# Shaping a nanobody against the copper chaperone CopZ

The target is CopZ from Bacillota, a small protein that ferries copper inside bacterial cells. The site is a stretch of beta sheet with a neighboring helix and loops, where exposed nonpolar side chains sit among polar and charged ones.

Target sequence: MTKKLNVAGMSCSHCEKAVKSALNELEGVLFTEVYLNEKTVIVEYDEDTVTEKVLAEVIYDAGYEVV

Starting nanobody: EVQLQASGGGLVQAGGSLRLSCAASGRTDSIYAMAWFRQAPGKEREFVTAINWSEGIASYTDSVKGRFTISRDNAKNTVYLEMNSLKPEDTAVYYCATVLRSTRRNLYGEGAYDYWGQGTQVTVSS

Co-folded model of the target and the binder:
């Protein structure tokens, strides 16, 4: 399952790495990529193992907000 | 039941470019994702990039992002790796790998992939 998330507060490569690391540690997340210019995060995940709500919560806990 | 053939490696000077190909044959109708890994002499094999088959969405290890581009051709069951701005640190045997069904394991680990090619040598001189 591929999900595109709009994420506020990401401004630099440090922010990109933090978001990728947090998401990639979740069971069920297959890979993550961040596009800083579009303020978006692309997540490939197994929807039977992890939910969109959990993806958003992890991003929030890392200090950013899914809008 | 799937065979992978990697090609396109060679010797290139730093700053140069190469294009690798990996063609899948056999039971290819279930390909979920394909990836490139690389192994430098004396080191463990490491993730380079992966692409999902359905949408062509890719992820890259940090050291190659912005320099390498993975793409796929679903009709030919082939992935490509365009490698630009090559550095001596990129010297390695490059392996392609595939997984035929969706998995719950992240795609950065070797263990996520069921089938592997023989590899193609890339050498970047300084």
């Amino acid at each position: 399952m591929t999900k595109k998330l709009n994420v506020a507060g990401m401004s630099c490569s440090h922010c990109e790495k933090a978001v990728k690391s947090a998401l990639n540690e979740l069971e069920g997340v297959l890979f993550t990529e961040v596009y800083l210019n579009e303020k978006t995060v692309i997540v490939e995940y197994d929807e039977d193992t992890v939910t969109e709500k959990v993806l958003a919560e992890v991003i929030y806990d890392a200090g950013y907000e899914v809008v | 039941e799937v065979q992978l053939q990697a090609s396109g490696g060679g010797l290139v000077q730093a700053g140069g470019s190469l294009r690798l190909s990996c063609a899948a044959s056999g039971r290819t109708d279930s390909i979920y994702a394909m990836a490139w890994f690389r192994q430098a002499p004396g080191k463990e094999r490491e993730f380079v990039t992966a692409i999902n088959w359905s949408e062509g969405i890719a992820s890259y290890t940090d050291s190659v992002k912005g320099r390498f581009t993975i793409s796929r051709d679903n009709a030919k069951n082939t992935v490509y790796l365009e490698m630009n701005s090559l550095k001596p640190e990129d010297t390695a045997v490059y392996y392609c790998a595939t997984v035929l069904r969706s998995t719950r394991r992240n795609l950065y680990g070797e263990g996520a992939y069921d089938y592997w090619g023989q590899g193609t040598q890339v050498t970047v001189s300084s």

Residues are numbered sequentially along each chain, without an antibody numbering scheme. All structures and outcomes here are computed, and none has been tested by experiment.

The starting nanobody meets the target's Leu30, Phe31 and their neighbors with its three binding loops, CDR1 to CDR3, while framework Lys65 reaches the target's Glu16 and Glu33. Each trial makes its replacements in the running best, initially this starting design, and is compared with it.

## Trial 1: I57E/L107M

Q: What happens with glutamate in CDR2 and methionine in CDR3?

A: The pair is predicted to weaken binding. The binder's Ile57 rests against the target's Thr2, Phe31 and Ile42, while Leu107 covers Leu30 and Phe31. The variant has no reliable pose, so contacts cannot explain the loss. The starting design stays.

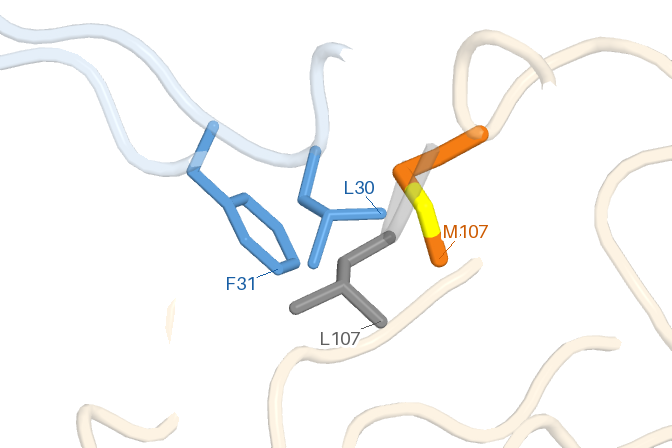
L107M beside the target's Leu30 and Phe31, with the old side chain in gray, the new one in orange and target residues in blue. Throughout, dashed lines are the polar contacts of just the one model drawn; the text goes by what most predictions agree on, which may be fewer bonds.

## Trial 2: N52L/E55N/N106T

Q: How do two replacements in CDR2 and one in CDR3 fare?

A: They come out ahead in the prediction and become the running best. The binder's Asn52 hydrogen-bonds to the target's Thr2 and Glu44, whereas Leu52 lies against Phe31 and Glu44. Asn55 preserves Glu55's hydrogen bond to Thr2, and Thr106 trades packing on Leu30 for a hydrogen bond to its backbone. The backbone of the binder's Tyr60 also gains a bond to the target's Lys20.

Leucine plausibly suits the nonpolar ring of Phe31, and removing Glu55's charge may help near an acidic surface, but the three effects cannot be separated.

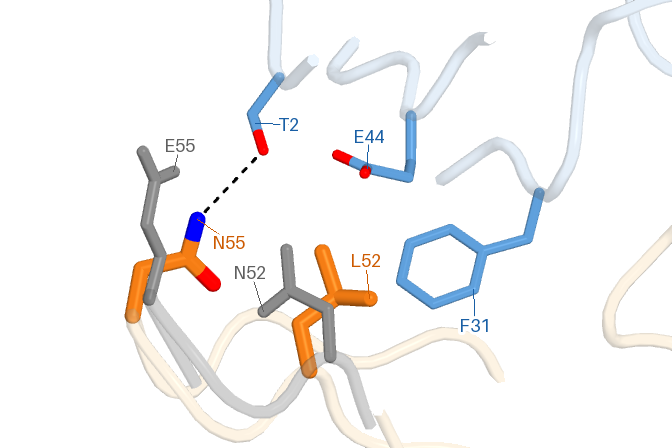
N52L and E55N with the target's Thr2, Phe31 and Glu44.

## Trial 3: Y32R/T103I/L107I

Q: What comes of arginine in CDR1 and two isoleucines in CDR3?

A: This variant is expected to be a much weaker binder and is dropped. In the running best, Tyr32 hydrogen-bonds to the target's Glu44, Thr103 grazes Leu30, and Leu107 pairs backbone to backbone with Leu30. No dependable pose emerges afterward. Arginine complements Glu44 in charge, but may not reproduce tyrosine's geometry.

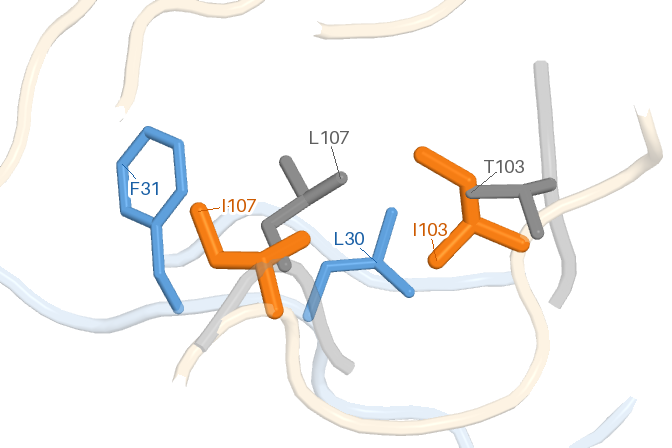
L107I and T103I near the target's Leu30 and Phe31.

## Trial 4: S102M/L107M

Q: Do two methionines in CDR3 change the picture?

A: Predicted binding is about the same, so the running best stands. The binder's Ser102 has no lasting contact, while Met102 reaches the target's Leu30 and Asp46. Met107 does what Leu107 does. Elsewhere, the binder's Ala50 leaves Phe31 and Thr106 loses its bond to Leu30, so gains and losses may cancel.

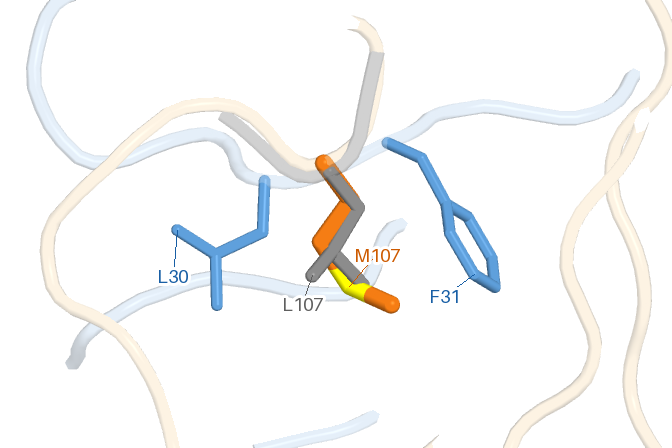
L107M against the target's Leu30 and Phe31.

## Trial 5: Y32V/Y108R

Q: What if the tyrosines in CDR1 and CDR3 become valine and arginine?

A: The calculation strongly disfavors the pair, and neither is kept. The binder's Tyr108 lies against the target's Asn24 and Phe31, hydrogen-bonding to Asn24 and the Thr32 backbone. Arginine lacks its aromatic ring, and valine cannot make Tyr32's bond to Glu44. Either loss could explain why no convincing pose is found.

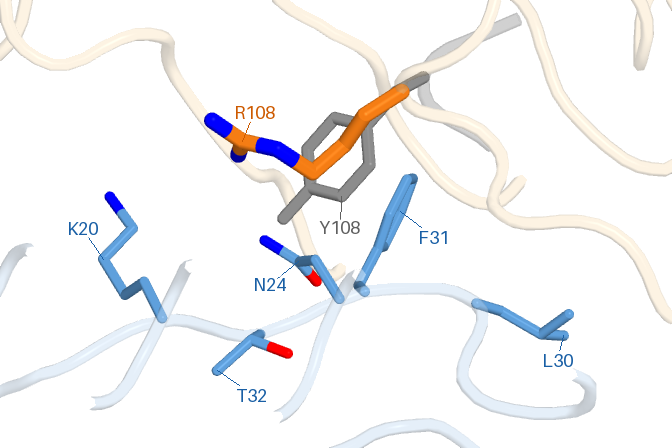
Y108R among the target's Lys20, Asn24, Leu30, Phe31 and Thr32.

## Trial 6: A58V/R104N

Q: How does valine in CDR2 combine with asparagine in CDR3?

A: The combination is expected to reduce affinity and is set aside. The binder's Arg104 forms a salt bridge with the target's Asp46; neutral Asn104 still touches it but cannot pair with its charge, a likely cost. Val58, like Ala58, only skims Phe31, Glu33 and Tyr35. The binder's Ala50 also loses its packing on Phe31, as does Lys65 on Glu33.

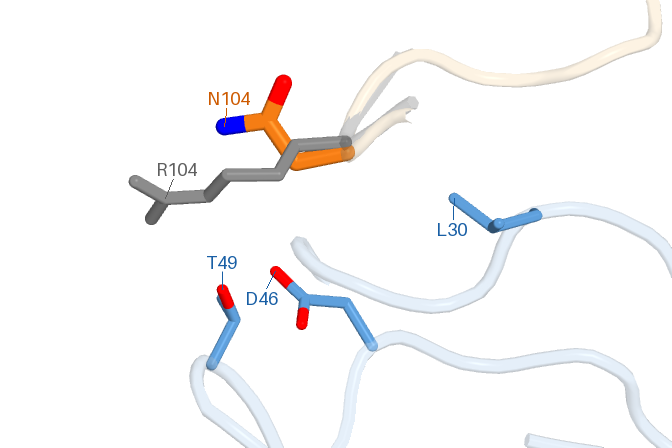
R104N with the target's Leu30, Asp46 and Thr49.

## Trial 7: T103P/L107M

Q: What do proline and methionine do together in CDR3?

A: They are predicted to strengthen binding, and both carry forward. Where the binder's Thr103 only brushes the target's Leu30, Pro103 settles against it. Met107 retains the backbone bond to Leu30 and the packing on Leu30 and Phe31. In the framework, Asp62 gains a salt bridge to the target's Lys20 and Lys65 packs against Glu16, although Thr106 loses its bond to Leu30.

Trial 4 puts Met107 in the same background without a gain, which points toward proline. Its ring may both cover Leu30 and stiffen the loop.

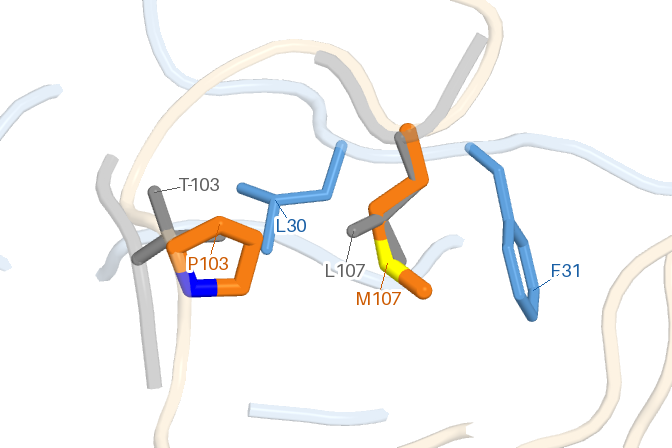
L107M and T103P beside the target's Leu30 and Phe31.

## Trial 8: L52P/S102E

Q: And proline in CDR2, with glutamate in CDR3?

A: This design falls far behind in the prediction and is discarded. The binder's Leu52 spans the target's Phe31 and Glu44, while Ser102 just reaches Leu30. With no trustworthy new pose, the causes are guesses: proline may distort CDR2, and glutamate may be repelled by the target's Asp46.

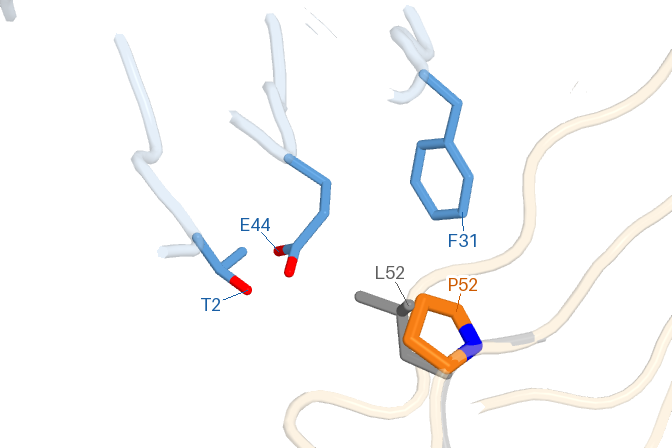
L52P overlaid on the earlier design's pose, with the target's Thr2, Phe31 and Glu44.

## Trial 9: I57E/S102M

Q: How do glutamate at position 57 and methionine at 102 fare together?

A: The calculation favors them, giving a new running best. The binder's Met102 turns serine's glancing touch into packing against the target's Leu30 and Asp46. Glu57 keeps Ile57's contact with Ile42 but leaves Phe31, and the binder's Ser59 loses a hydrogen bond to Glu33.

Fuller coverage of Leu30 may outweigh those losses. Both replacements appear earlier in pairs that bring no gain, so their value seems to depend on the surrounding residues.

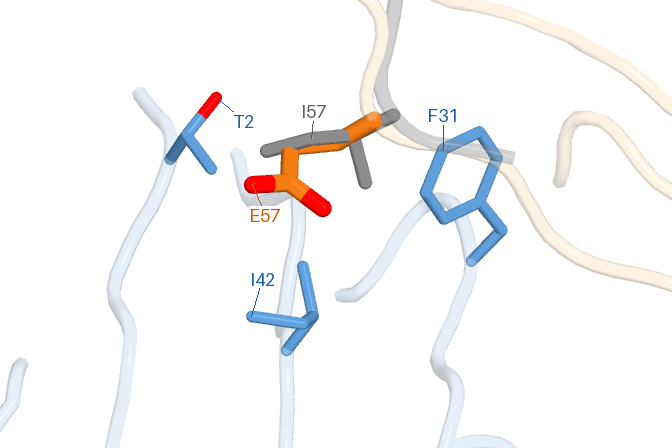
I57E near the target's Thr2, Phe31 and Ile42.

## Trial 10: L52F/R104K

Q: What follows when one nonpolar and one positive residue are swapped for their own kind?

A: Predicted affinity drops sharply, and the running best holds. The binder's Leu52 contact with Phe31 and Glu44 and its Arg104 bridge to Asp46 give way to an uncertain pose. Phenylalanine may be too bulky, or lysine may engage the target's Asp46 less well than arginine's broad tip.

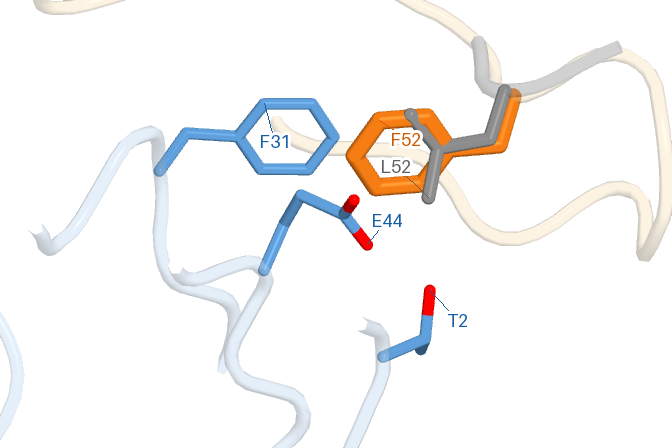
L52F with the target's Thr2, Phe31 and Glu44.

## Trial 11: Y32N/A58E/S59Y

Q: What about asparagine in CDR1 alongside two larger CDR2 residues?

A: The trio is strongly disfavored by the calculation and goes no further. The binder's Ser59 fits against the target's Phe31 and hydrogen-bonds to the Thr32 backbone, a spot tyrosine may overfill. Glu58 would bring negative charge near Glu33, and Asn32 may fall short of Glu44. No reliable pose is available to check these ideas.

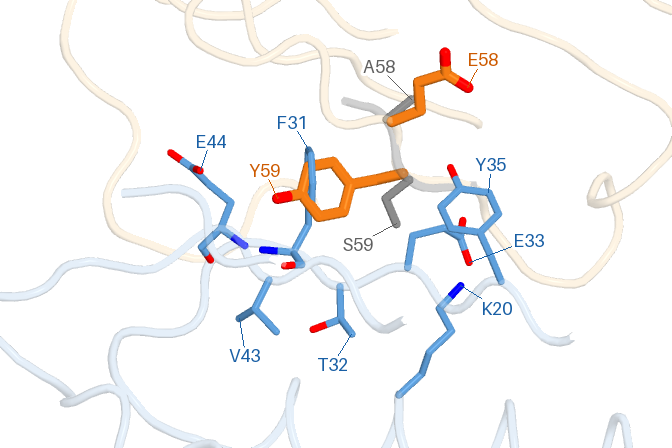
S59Y and A58E overlaid on the earlier design's pose, with target residues including Phe31, Thr32, Glu33 and Tyr35.

## Trial 12: Y32K/R104N

Q: What if CDR1 gains a positive charge while CDR3 gives one up?

A: A much weaker binder is expected, so neither replacement stays. The binder's Tyr32 and Arg104 engage the target's Glu44 and Asp46, respectively, and without them the model finds no settled pose. Lysine's charge apparently does not make up for losing these partners.

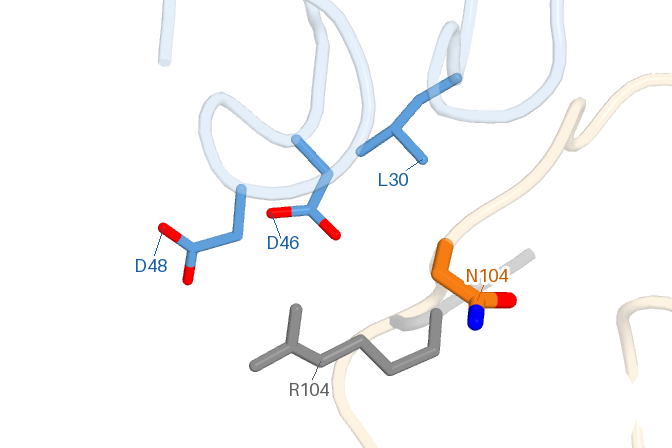
R104N near the target's Leu30, Asp46 and Asp48.

## Trial 13: A58G/S59I

Q: How do glycine and isoleucine fare as neighbors in CDR2?

A: They are predicted to weaken binding greatly and are rejected. The binder's Ile59 still touches the target's Phe31 but lacks serine's bond to the Thr32 backbone. Gly58 loses alanine's faint touch on Phe31, Ala50 also leaves that ring, and Tyr60 loses its bond to Lys20. The serine hydroxyl may hold this strand in place, though glycine's flexibility could also contribute.

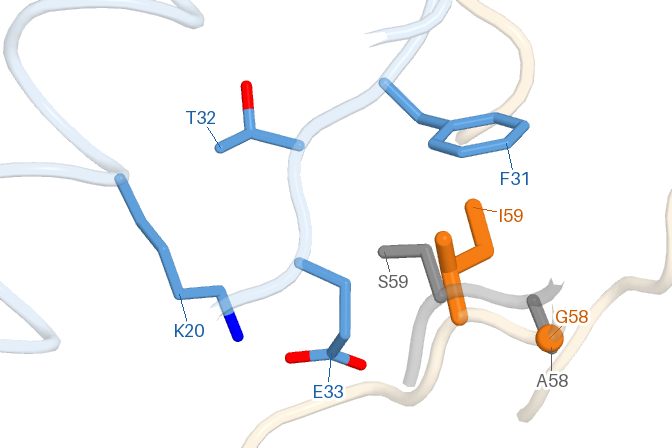
S59I and A58G with the target's Lys20, Phe31, Thr32 and Glu33.

## Trial 14: Y32D/A58G/Y108R

Q: What results from aspartate, glycine and arginine, one in each loop?

A: The variant lands far behind in the prediction, lacks a dependable pose and is dropped. The binder's Asp32 would put a like charge where tyrosine bonds to the target's Glu44. Arg108 removes the ring lying on Asn24 and Phe31, and Gly58 may loosen CDR2. Any of these could contribute.

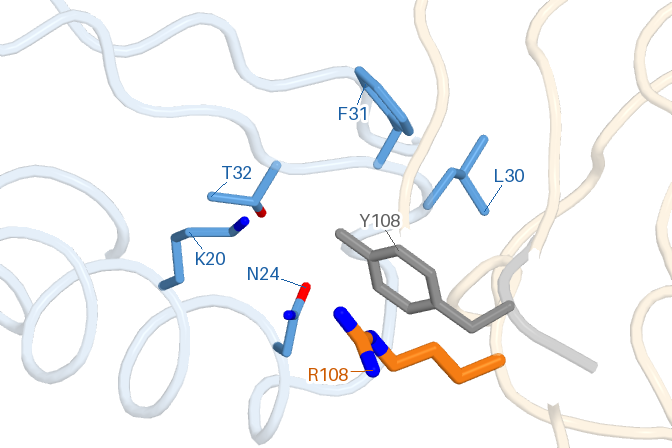
Y108R beside the target's Lys20, Asn24, Leu30, Phe31 and Thr32.

## Trial 15: N55Q/S59I/P103L

Q: What happens when three contacting side chains grow?

A: They are expected to reduce affinity severely, leaving the running best unchanged. Beforehand, the binder's Asn55 and Ser59 hydrogen-bond to the target's Thr2 and Thr32, and Pro103 rests on Leu30. The new pose is unresolved, but losing serine's hydroxyl or proline's rigidity is a plausible cost.

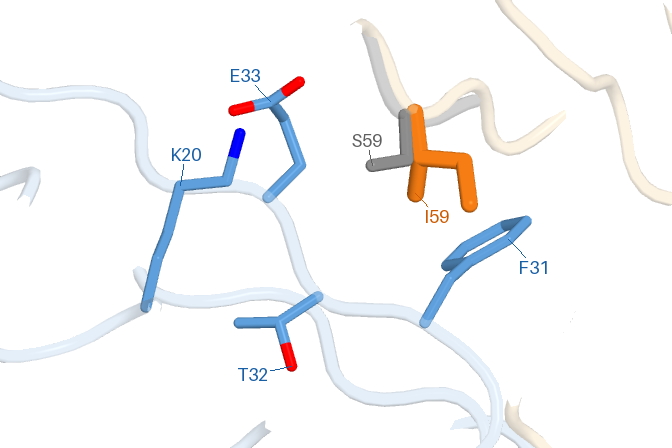
S59I overlaid on the earlier design's pose, with the target's Lys20, Phe31, Thr32 and Glu33.

## Trial 16: Y32F/T106I

Q: What is the effect of removing a hydroxyl from both CDR1 and CDR3?

A: The design comes out behind in the prediction and is not adopted. The binder's Phe32 still touches the target's Glu44 but cannot hydrogen-bond to it. Ile106 packs against Asn24 and Leu30, whereas Thr106 only skims Val29 and Leu30. The added packing seems not to repay the lost bond.

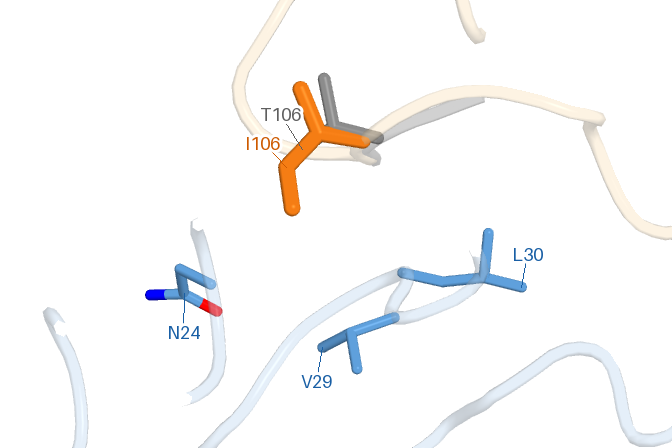
T106I with the target's Asn24, Val29 and Leu30.

## Trial 17: L52Q/A58W

Q: How does CDR2 take glutamine and tryptophan?

A: The calculation disfavors them heavily, and both are discarded. The binder's Gln52 puts a polar group where leucine meets the target's Phe31. Tryptophan adds great bulk where Ala58 lies close to Phe31, Glu33 and Tyr35. Polarity or crowding could be responsible, since no clear pose remains.

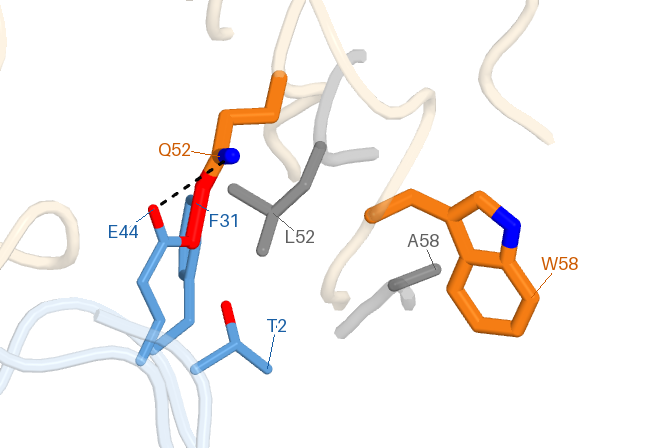
L52Q and A58W with the target's Thr2, Phe31 and Glu44.

## Trial 18: N55D/R104Q

Q: What does a shift toward negative charge in CDR2 and CDR3 do?

A: It is predicted to weaken binding, so the running best stays. The binder's Asp55 keeps asparagine's hydrogen bond to the target's Thr2, but Gln104 makes no stable contact where arginine bridges to Asp46. That missing bridge is the likeliest cause, although the added charge may matter too.

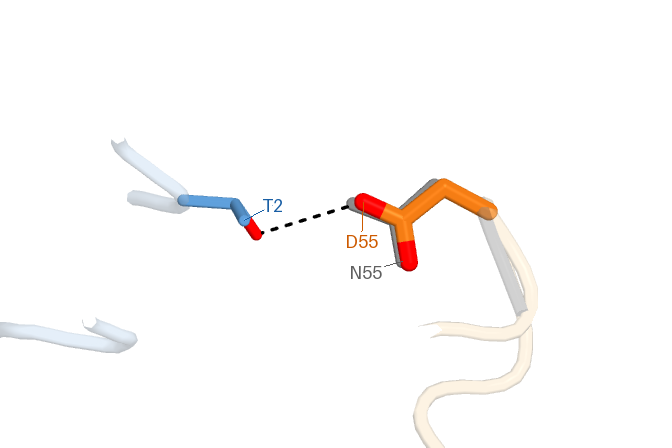
N55D beside the target's Thr2.

## Trial 19: L52P/S59N

Q: What comes of proline and asparagine in CDR2?

A: This variant is expected to be a far weaker binder and is not kept. The binder's Leu52 and Ser59 both touch the target's Phe31, and replacing them leaves no credible pose. Proline may bend the loop, while asparagine, though polar, may be too long for serine's bond to Thr32.

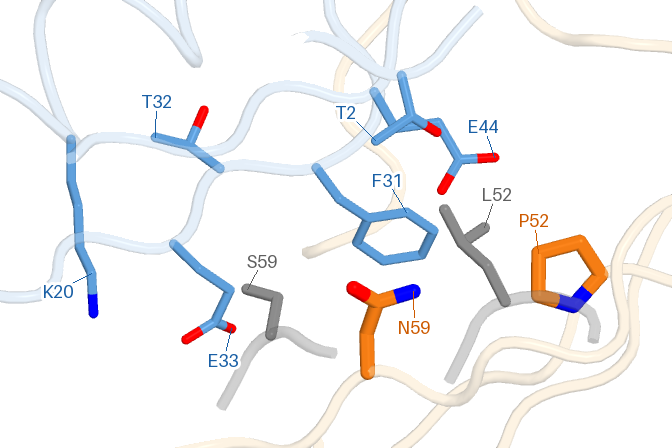
S59N and L52P overlaid on the earlier design's pose, with target residues including Phe31, Thr32 and Glu44.

## The resulting design

The overall best comes from trial 9 and carries N52L/E55N/I57E/S102M/T103P/N106T/L107M. It is predicted to bind far better than the start, and its interface is modelled with confidence.

Final sequence: EVQLQASGGGLVQAGGSLRLSCAASGRTDSIYAMAWFRQAPGKEREFVTAILWSNGEASYTDSVKGRFTISRDNAKNTVYLEMNSLKPEDTAVYYCATVLRMPRRTMYGEGAYDYWGQGTQVTVSS

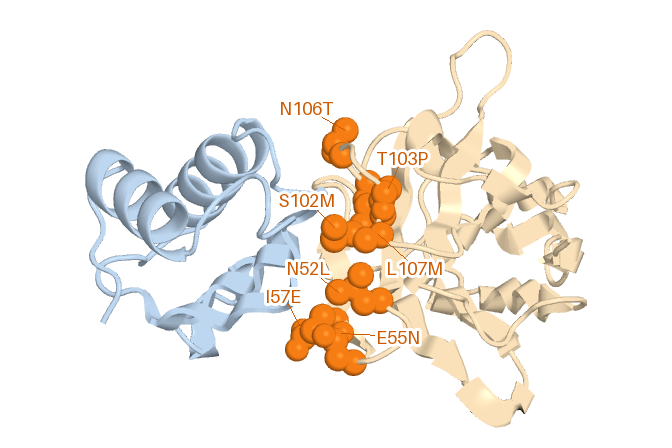
The whole final complex, with the target in pale blue, the binder in pale orange and side chains that differ from the start as orange spheres.

## What CopZ wants from a binder

Every trial combines replacements, so these preferences are inferred from patterns. The predictions favor nonpolar cover for the target's Leu30 and Phe31. The binder's Met102, Pro103 and Met107 gather around Leu30, while Ala50, Leu52, Met107 and Tyr108 meet Phe31. Fit seems to matter, since variants replacing Leu52 with phenylalanine, proline or glutamine all fall far behind.

Around this patch, the calculation favors well-placed polar partners on the binder: Tyr32 for the target's Glu44, Arg104 for Asp46, Asn55 for Thr2, Ser59 for the Thr32 backbone, and Tyr108 for Asn24 and that same backbone. Framework Tyr60, Asp62 and Lys65, which no trial varies, extend the interface to the target's Glu16, Lys20 and Glu33.

The predictions argue against removing the hydroxyl of the binder's Tyr32, enlarging Ser59, or exchanging Ala58, Arg104 or Tyr108. They also argue against adding hydrophobic bulk at the expense of a hydrogen bond or salt bridge.